Side-chain preferences of a minibinder against Pseudonocardia Ste14

A helical glutamate with tryptophan and tyrosine neighbours distinguishes the site examined on protein-S-isoprenylcysteine O-methyltransferase Ste14 from Pseudonocardia. All structures and binding effects described here came from computation rather than measurement.

Target sequence: MTTADRAARLANTVLTVATIPLLHRMRNDLDRNGTLRRGTQMMMWAAYATFGVLLTDSLARHRDVPTGRRVAGYAVAAAGTALAGACMTPFASPQQLNGGETGELITGGIYNYSRNPQYTGFVAATAGLAAARDSPRAALLAIELAVVVRAWAAVEERHLQRQFGTAYGRLCGRVPRWIGVRS

Starting binder sequence: SALEALEAIDKAMKKRLKKLRKKIKKLEAKGKKEDRDEIDNLLFAYILTKATRWFVMILVLLAEFEEAAAQ

Co-folded model of the target and the binder:
Amino acid sequence: MTTADRAARLANTVLTVATIPLLHRMRNDLDRNGTLRRGTQMMMWAAYATFGVLLTDSLARHRDVPTGRRVAGYAVAAAGTALAGACMTPFASPQQLNGGETGELITGGIYNYSRNPQYTGFVAATAGLAAARDSPRAALLAIELAVVVRAWAAVEERHLQRQFGTAYGRLCGRVPRWIGVRS
Amino acid sequence: SALEALEAIDKAMKKRLKKLRKKIKKLEAKGKKEDRDEIDNLLFAYILTKATRWFVMILVLLAEFEEAAAQ
């Protein structure tokens, strides 16, 4: 194992360990202030930057893979990216400029299946890239992203419950957190 | 620039979050059952916009890094 490999593993371990207190800090900030403190925002940005650097480095260390696996991996990555991008479509459409129409498009689209479609999309995209490049470190990052995203979704859902109360509670009873059919 | 465009998108999303929050709370306070589907739609729009804004923040960070590296 090279010195660069040890440095990447150390950075990944530090990132993983640091996200636990970061998530607690984010929860406390939202509970007490309704917003994240500036320091918490900076810590969050540092975590995103570290993840991005580690992912880019991991993918740069590709191996030759069978064409079938490479195609399948990139297809999963494209589907995950498309899912995340579709969440932005209602915001960018001309109907959004007219006001309340965006809510109806979202209900008729992706939110029939998931309360957190963007996060599902990003995890799938990272996993697809890890498979297409045969990168064990990128696969580890995809698993870590899934865990962090689940914890982050819990923090956000708690904040939404506190902010909107019964309205959000009714929504949760009808729409699955990750993937499913709206009841 | 890409950074300026992404920052403008972030500001627009913040403004939209404020409008959605206000409308959701106004409709919920009225308590009409016929408004419940609209409240759900507005909640979905709020959740989507908030989640999308997190990813826009990542893109801003990447754009800042690229501009710094180009120096």
């Amino acid at each position: 194992m090279t010195t660069a490999d040890r440095a990447a593993r150390l950075a990944n371990t530090v990132l993983t360990v640091a996200t636990i207190p970061l998530l607690h800090r984010m929860r406390n900030d939202l509970d007490r202030n309704g917003t994240l403190r500036r320091g918490t925002q900076m810590m969050m940005w540092a975590a995103y930057a570290t993840f991005g650097v580690l992912l880019t480095d991991s993918l740069a260390r590709h191996r030759d893979v069978p064409t079938g696996r490479r195609v399948a991996g990139y297809a999963v990555a494209a589907a995950g990216t498309a899912l995340a991008g579709a969440c932005m479509t209602p915001f960018a459409s001309p109907q959004q400029l007219n006001g309340g129409e965006t809510g109806e498009l979202i209900t008729g689209g992706i939110y029939n299946y998931s309360r957190n479609p963007q996060y599902t999309g990003f995890v799938a995209a990272t996993a697809g890239l890890a498979a297409a490049r045969d990168s064990p470190r990128a696969a580890l990052l995809a698993i870590e992203l899934a865990v962090v995203v689940r914890a982050w979704a819990a923090v956000e859902e708690r904040h939404l419950q506190r902010q909107f109360g019964t309205a959000y509670g009714r929504l949760c009873g009808r729409v699955p957190r990750w993937i499913g059919v709206r009841s | 620039s890409a950074l300026e465009a992404l920052e403008a998108i972030d500001k627009a999303m913040k403004k939209r979050l404020k409008k959605l929050r206000k409308k959701i709370k106004k409709l919920e306070a009225k308590g009409k059952k016929e408004d419940r589907d609209e409240i759900d739609n507005l909640l979905f729009a709020y959740i989507l916009t908030k989640a999308t804004r997190w990813f826009v923040m990542i893109l801003v960070l990447l754009a800042e890094f690229e501009e710094a590296a180009a120096q």

The 71-residue binder met the target mainly through its second helix, with support from the first. Each candidate carried one mutation and was compared with the baseline, the best design up to that point.

1. A51Q: predicted binding improved greatly over the baseline. The alanine, on helix 2, had rested against target Q118. Glutamine reached further, hydrogen bonding to target N116 and E156 and lying against Y119, while binder A8 and I9 gained contact with target P94. An amide can both donate and accept hydrogen bonds, which probably suited a polar site that a methyl group could not satisfy. This candidate became the baseline.

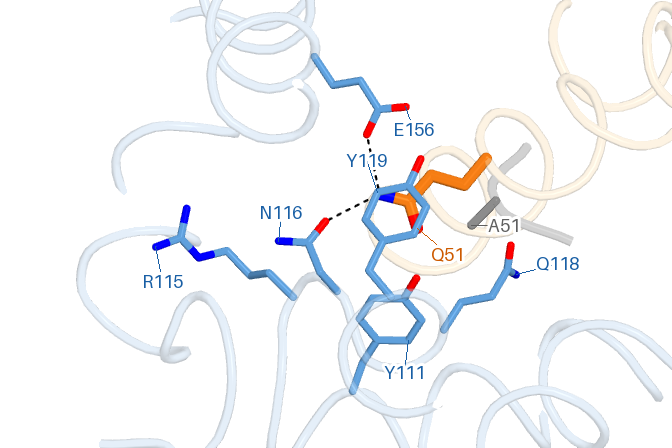
A51Q, with the old side chain in gray, the new one in orange, and target residues including N116, Q118, Y119 and E156 in blue. Dashes in these pictures mark polar contacts in a single prediction; a bond that most other predictions lack is treated as absent in the text.

2. In the I58S variant, modelled recognition of the target was essentially intact. Isoleucine on helix 2 had contacted target M44, W45 and Y48. Serine lost the methionine but still met both aromatic residues, suggesting that hydrophobic bulk was dispensable here. The baseline was unchanged.

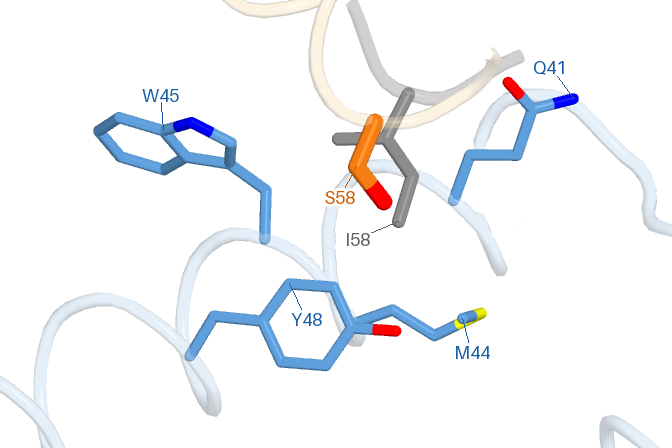
I58S beside target Q41, M44, W45 and Y48.

3. Y46L was expected to weaken the complex. The helix 2 tyrosine had lain against target L160 and F164 and hydrogen bonded to Q163, whereas leucine retained only F164. Losing both the ring's broad surface and its polar tip probably outweighed a new contact between binder K25 and target F164. Tyrosine was kept.

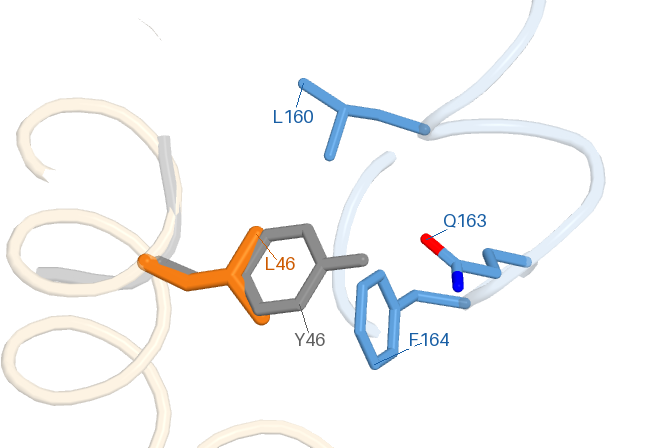
Y46L with target L160, Q163 and F164.

4. If Q51H were made, binding would probably be compromised. Histidine preserved the hydrogen bond to target E156 and formed one to Y111, but gave up the N116 bond and the Y119 contact. Helix 1 also lost contact with target P94 and L97. The rigid ring apparently fitted this polar site less well than the flexible amide, and glutamine remained.

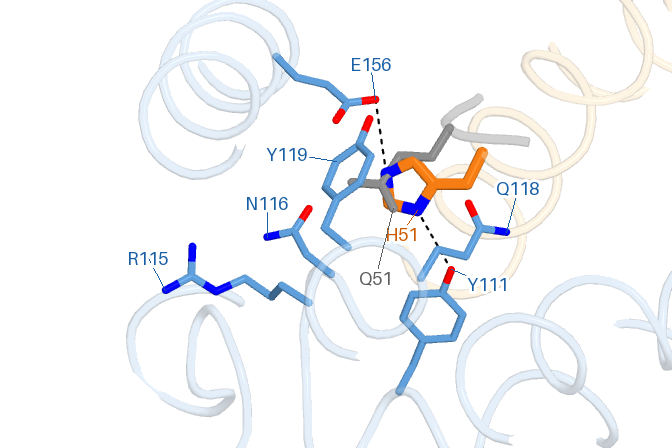
Q51H among target Y111, N116, Y119 and E156.

5. In models of the complex, the Q51G variant bound far less favorably than the baseline. Glycine only grazed target Q118, leaving nothing to engage N116, E156 or Y119. As with alanine, the missing polar reach was the likely problem, perhaps compounded by glycine's tendency to destabilize helices. The mutation was discarded.

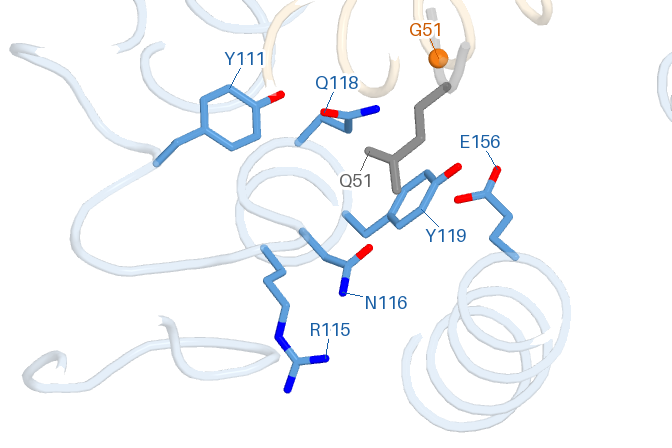
Q51G among target N116, Q118, Y119 and E156.

6. The L48Q variant was set against the baseline, and its predicted binding was superior. Leucine on helix 2 had touched target C87, F91 and Y111. Glutamine maintained the aromatic contacts and hydrogen bonded to the C87 backbone, while binder R16 gained a bond to the backbone of target E104. The site thus seemed to reward a side chain that could satisfy main-chain polar groups among hydrophobic neighbours. L48Q joined A51Q in the baseline.

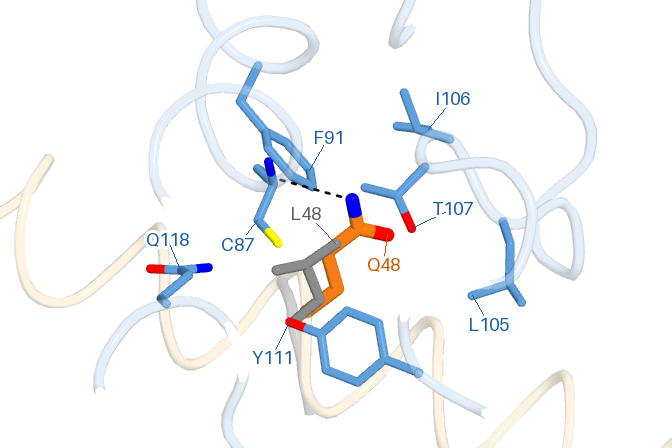
L48Q with target C87, F91, I106, T107 and Y111.

7. R36E: computed binding held roughly steady. Arginine on helix 2 had placed a positive charge close to target R170, and glutamate replaced that apparent repulsion with a salt bridge. Binder Q51, however, lost a hydrogen bond it had by then acquired to target Y111. The changes may have offset each other, or water may have screened the charges. Arginine was retained.

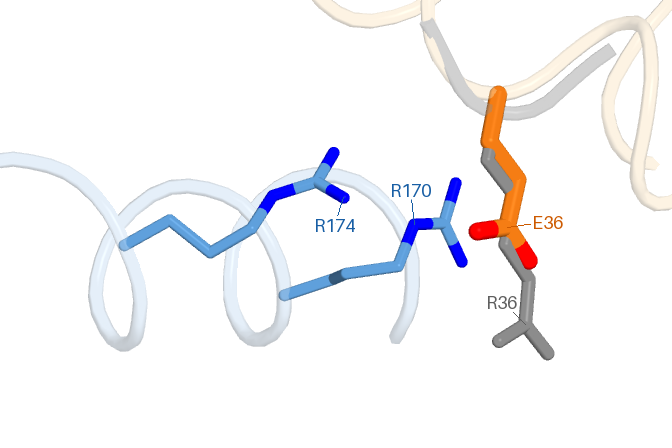
R36E near target R170 and R174.

8. In the L20F variant, predicted recognition was about the same. Leucine on helix 1 had rested on G103 in a target loop, whereas phenylalanine merely brushed target E101. The larger ring apparently found no hydrophobic surface to cover, and it was not adopted.

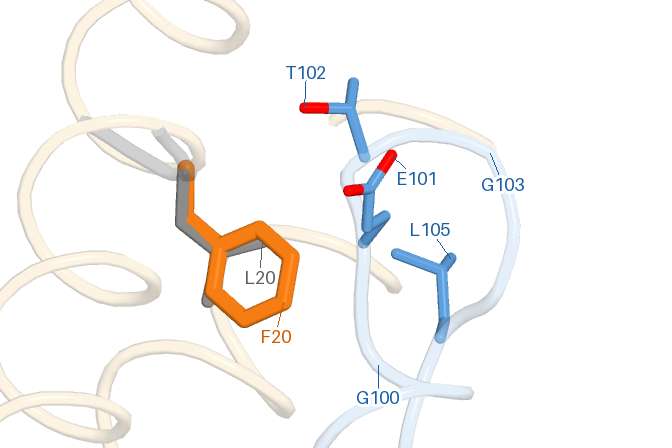
L20F beside target E101, T102, G103 and L105.

9. E28A was expected to leave the strength of the complex largely unchanged. The helix 1 glutamate had contacted target A167 and formed a salt bridge with R170, while alanine kept only a glancing contact with A167. The ion pair probably contributed little, consistent with the neutral result of pairing R170 from binder position 36. The baseline stood.

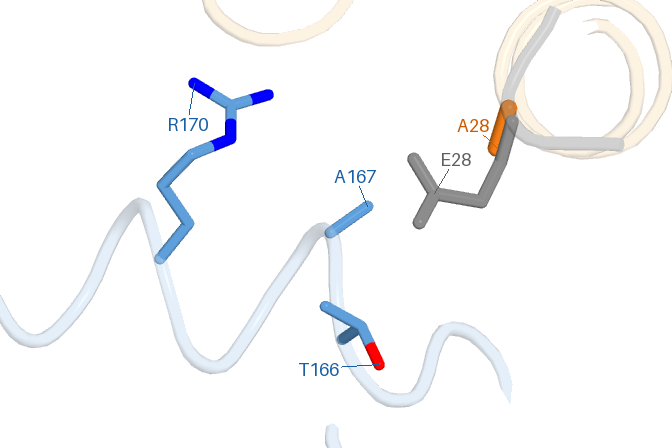
E28A with target T166, A167 and R170.

10. If D40E were made, binding would probably be almost untouched. Both acidic residues at this helix 2 position lay against target L171 and formed salt bridges with R174 and R182. The long, flexible arginines presumably accommodated the extra methylene group. Aspartate stayed.

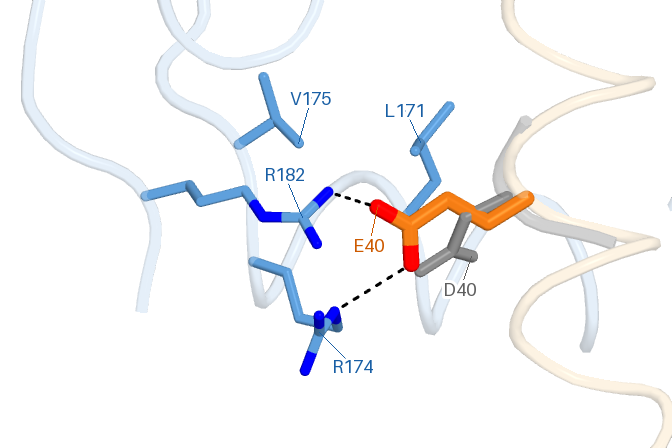
D40E with target L171, R174 and R182.

11. In the modelled complex, the K19S variant bound about as favorably as the baseline. Neither residue made a persistent target contact from this helix 1 position, which plausibly explained the tolerance. Binder I9 and Q51 lost some contacts without evident cost. The mutation was not carried forward.

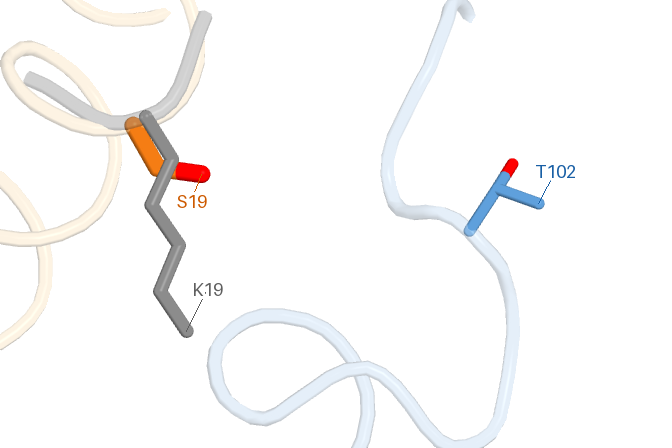
K19S shown with target T102.

12. When the L20S variant was set against the baseline, its computed binding was practically indistinguishable. Serine lost the contact with target G103, while nearby binder R16 exchanged its hydrogen bond to the target backbone at E104 for bonds at L97 and G100. Together with L20F, this suggested that position 20 was indifferent to size and polarity. Leucine remained.

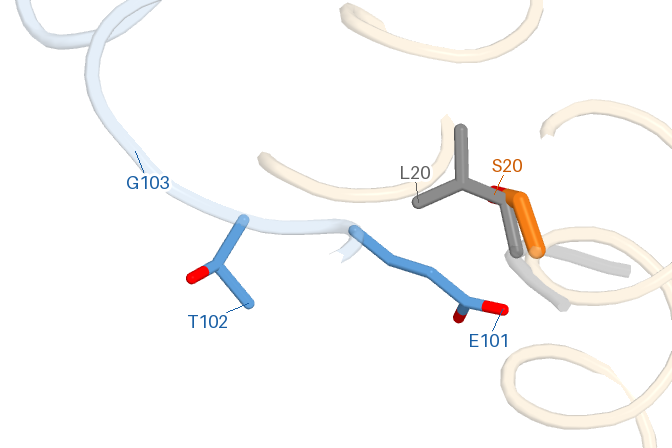
L20S shown with target E101, T102 and G103.

13. T52I: predicted binding deteriorated relative to the baseline. Threonine on helix 2 had nestled against target M88 and F91 while hydrogen bonding to Q118. Isoleucine retained only M88, and binder I9, R16 and F44 also lost contacts. Both residues are beta-branched, so the missing hydroxyl or the added bulk was the likely cause. Threonine was kept.

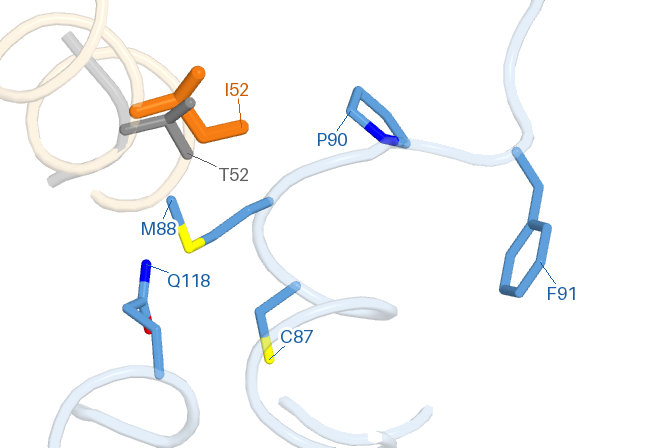
T52I among target M88, F91 and Q118.

14. In the L62F variant, modelled recognition was comparable to that of the baseline. Leucine and phenylalanine each met target W45 from the later part of helix 2, and pairing aromatic rings seemed to offer no advantage. A new hydrogen bond from binder T52 to the backbone of target C87 brought no evident gain either. The baseline was retained.

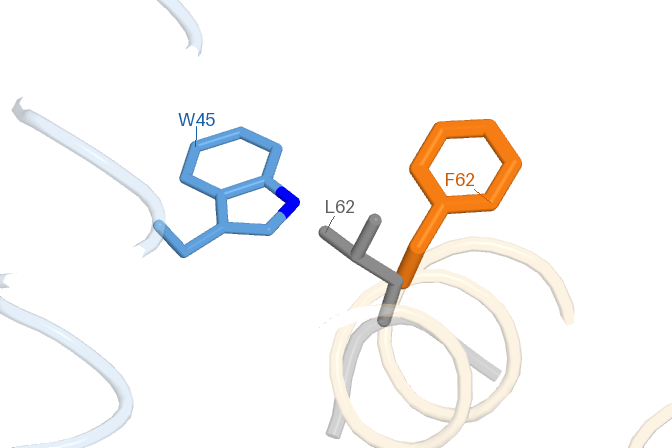
L62F beside target W45.

15. F44L was expected to strengthen the complex. Phenylalanine on helix 2 had contacted target L105, Y111, L171 and V175, and leucine kept all but L105. Binder N41 gained a hydrogen bond to target R182, while binder R16 lost its bond to the target backbone at E104. The smaller side chain may have fitted more easily, although the contacts did not clearly explain the gain. F44L entered the baseline.

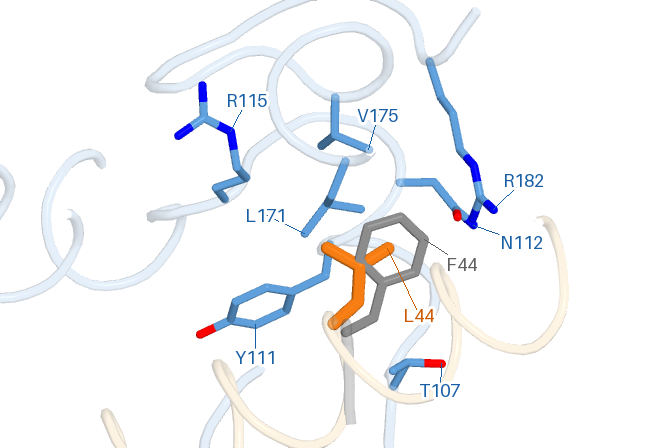
F44L with target Y111, L171, V175 and R182.

16. If W54L were made, binding would probably be little affected. Tryptophan on helix 2 had contacted target L30, L36 and W152 and hydrogen bonded to E156. Leucine met only target M44 and W152, and binder K50 lost its bond to target H159. The contacts did not explain why such losses were tolerated, though binder Q51 still supplied a partner for E156. Tryptophan stayed.

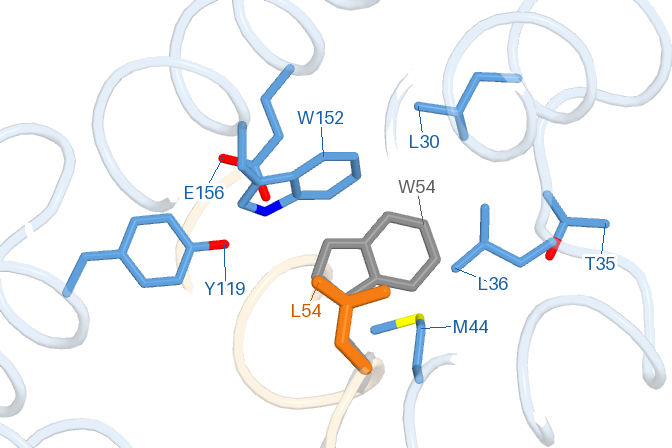
W54L among target L30, L36, M44, W152 and E156.

The best design overall combined A51Q, L48Q and F44L. Its predicted binding was far better than that of the starting design, and its interface was modelled with confidence.

Final binder sequence: SALEALEAIDKAMKKRLKKLRKKIKKLEAKGKKEDRDEIDNLLLAYIQTKQTRWFVMILVLLAEFEEAAAQ

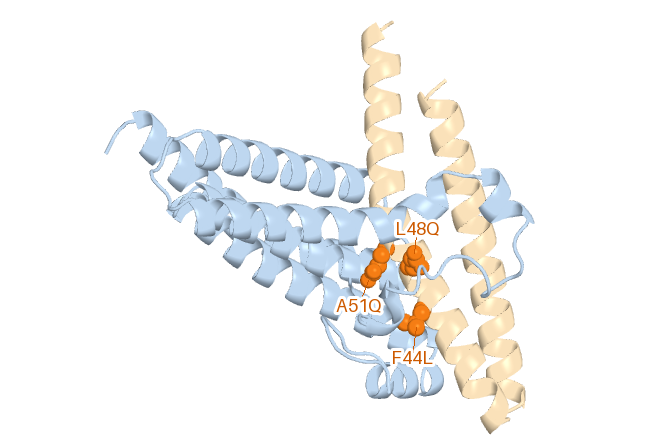
The final complex, with the target in pale blue, the binder in pale orange, and side chains that differ from the start as orange spheres.

The predictions favored a binder whose second helix placed polar groups within an otherwise largely hydrophobic interface. Position 51 mattered most among those tested, and called for a glutamine that, in the final model, hydrogen bonded to target Y111, N116 and E156. Glutamine was also preferred at position 48, where it ultimately bonded to the target backbone at C87, I106 and T107. Binder T52 and Y46 each combined nonpolar contact with a hydrogen bond, to target Q118 and Q163 respectively. At position 44, leucine suited the surface formed by target Y111, L171 and V175 better than phenylalanine did.

The predictions disfavored alanine, glycine and histidine at binder position 51, along with the purely aliphatic residues tried at 46, 48 and 52. Positions 19, 20, 54, 58 and 62 tolerated their individual mutations, and neither adding nor removing a salt bridge to target R170 made an appreciable difference. Position 40 accepted either acidic residue, although the need for its charge was untested. Overall, the models favored side chains with the reach and shape to satisfy the target's central polar groups over extra aromatic bulk or additional charge pairs.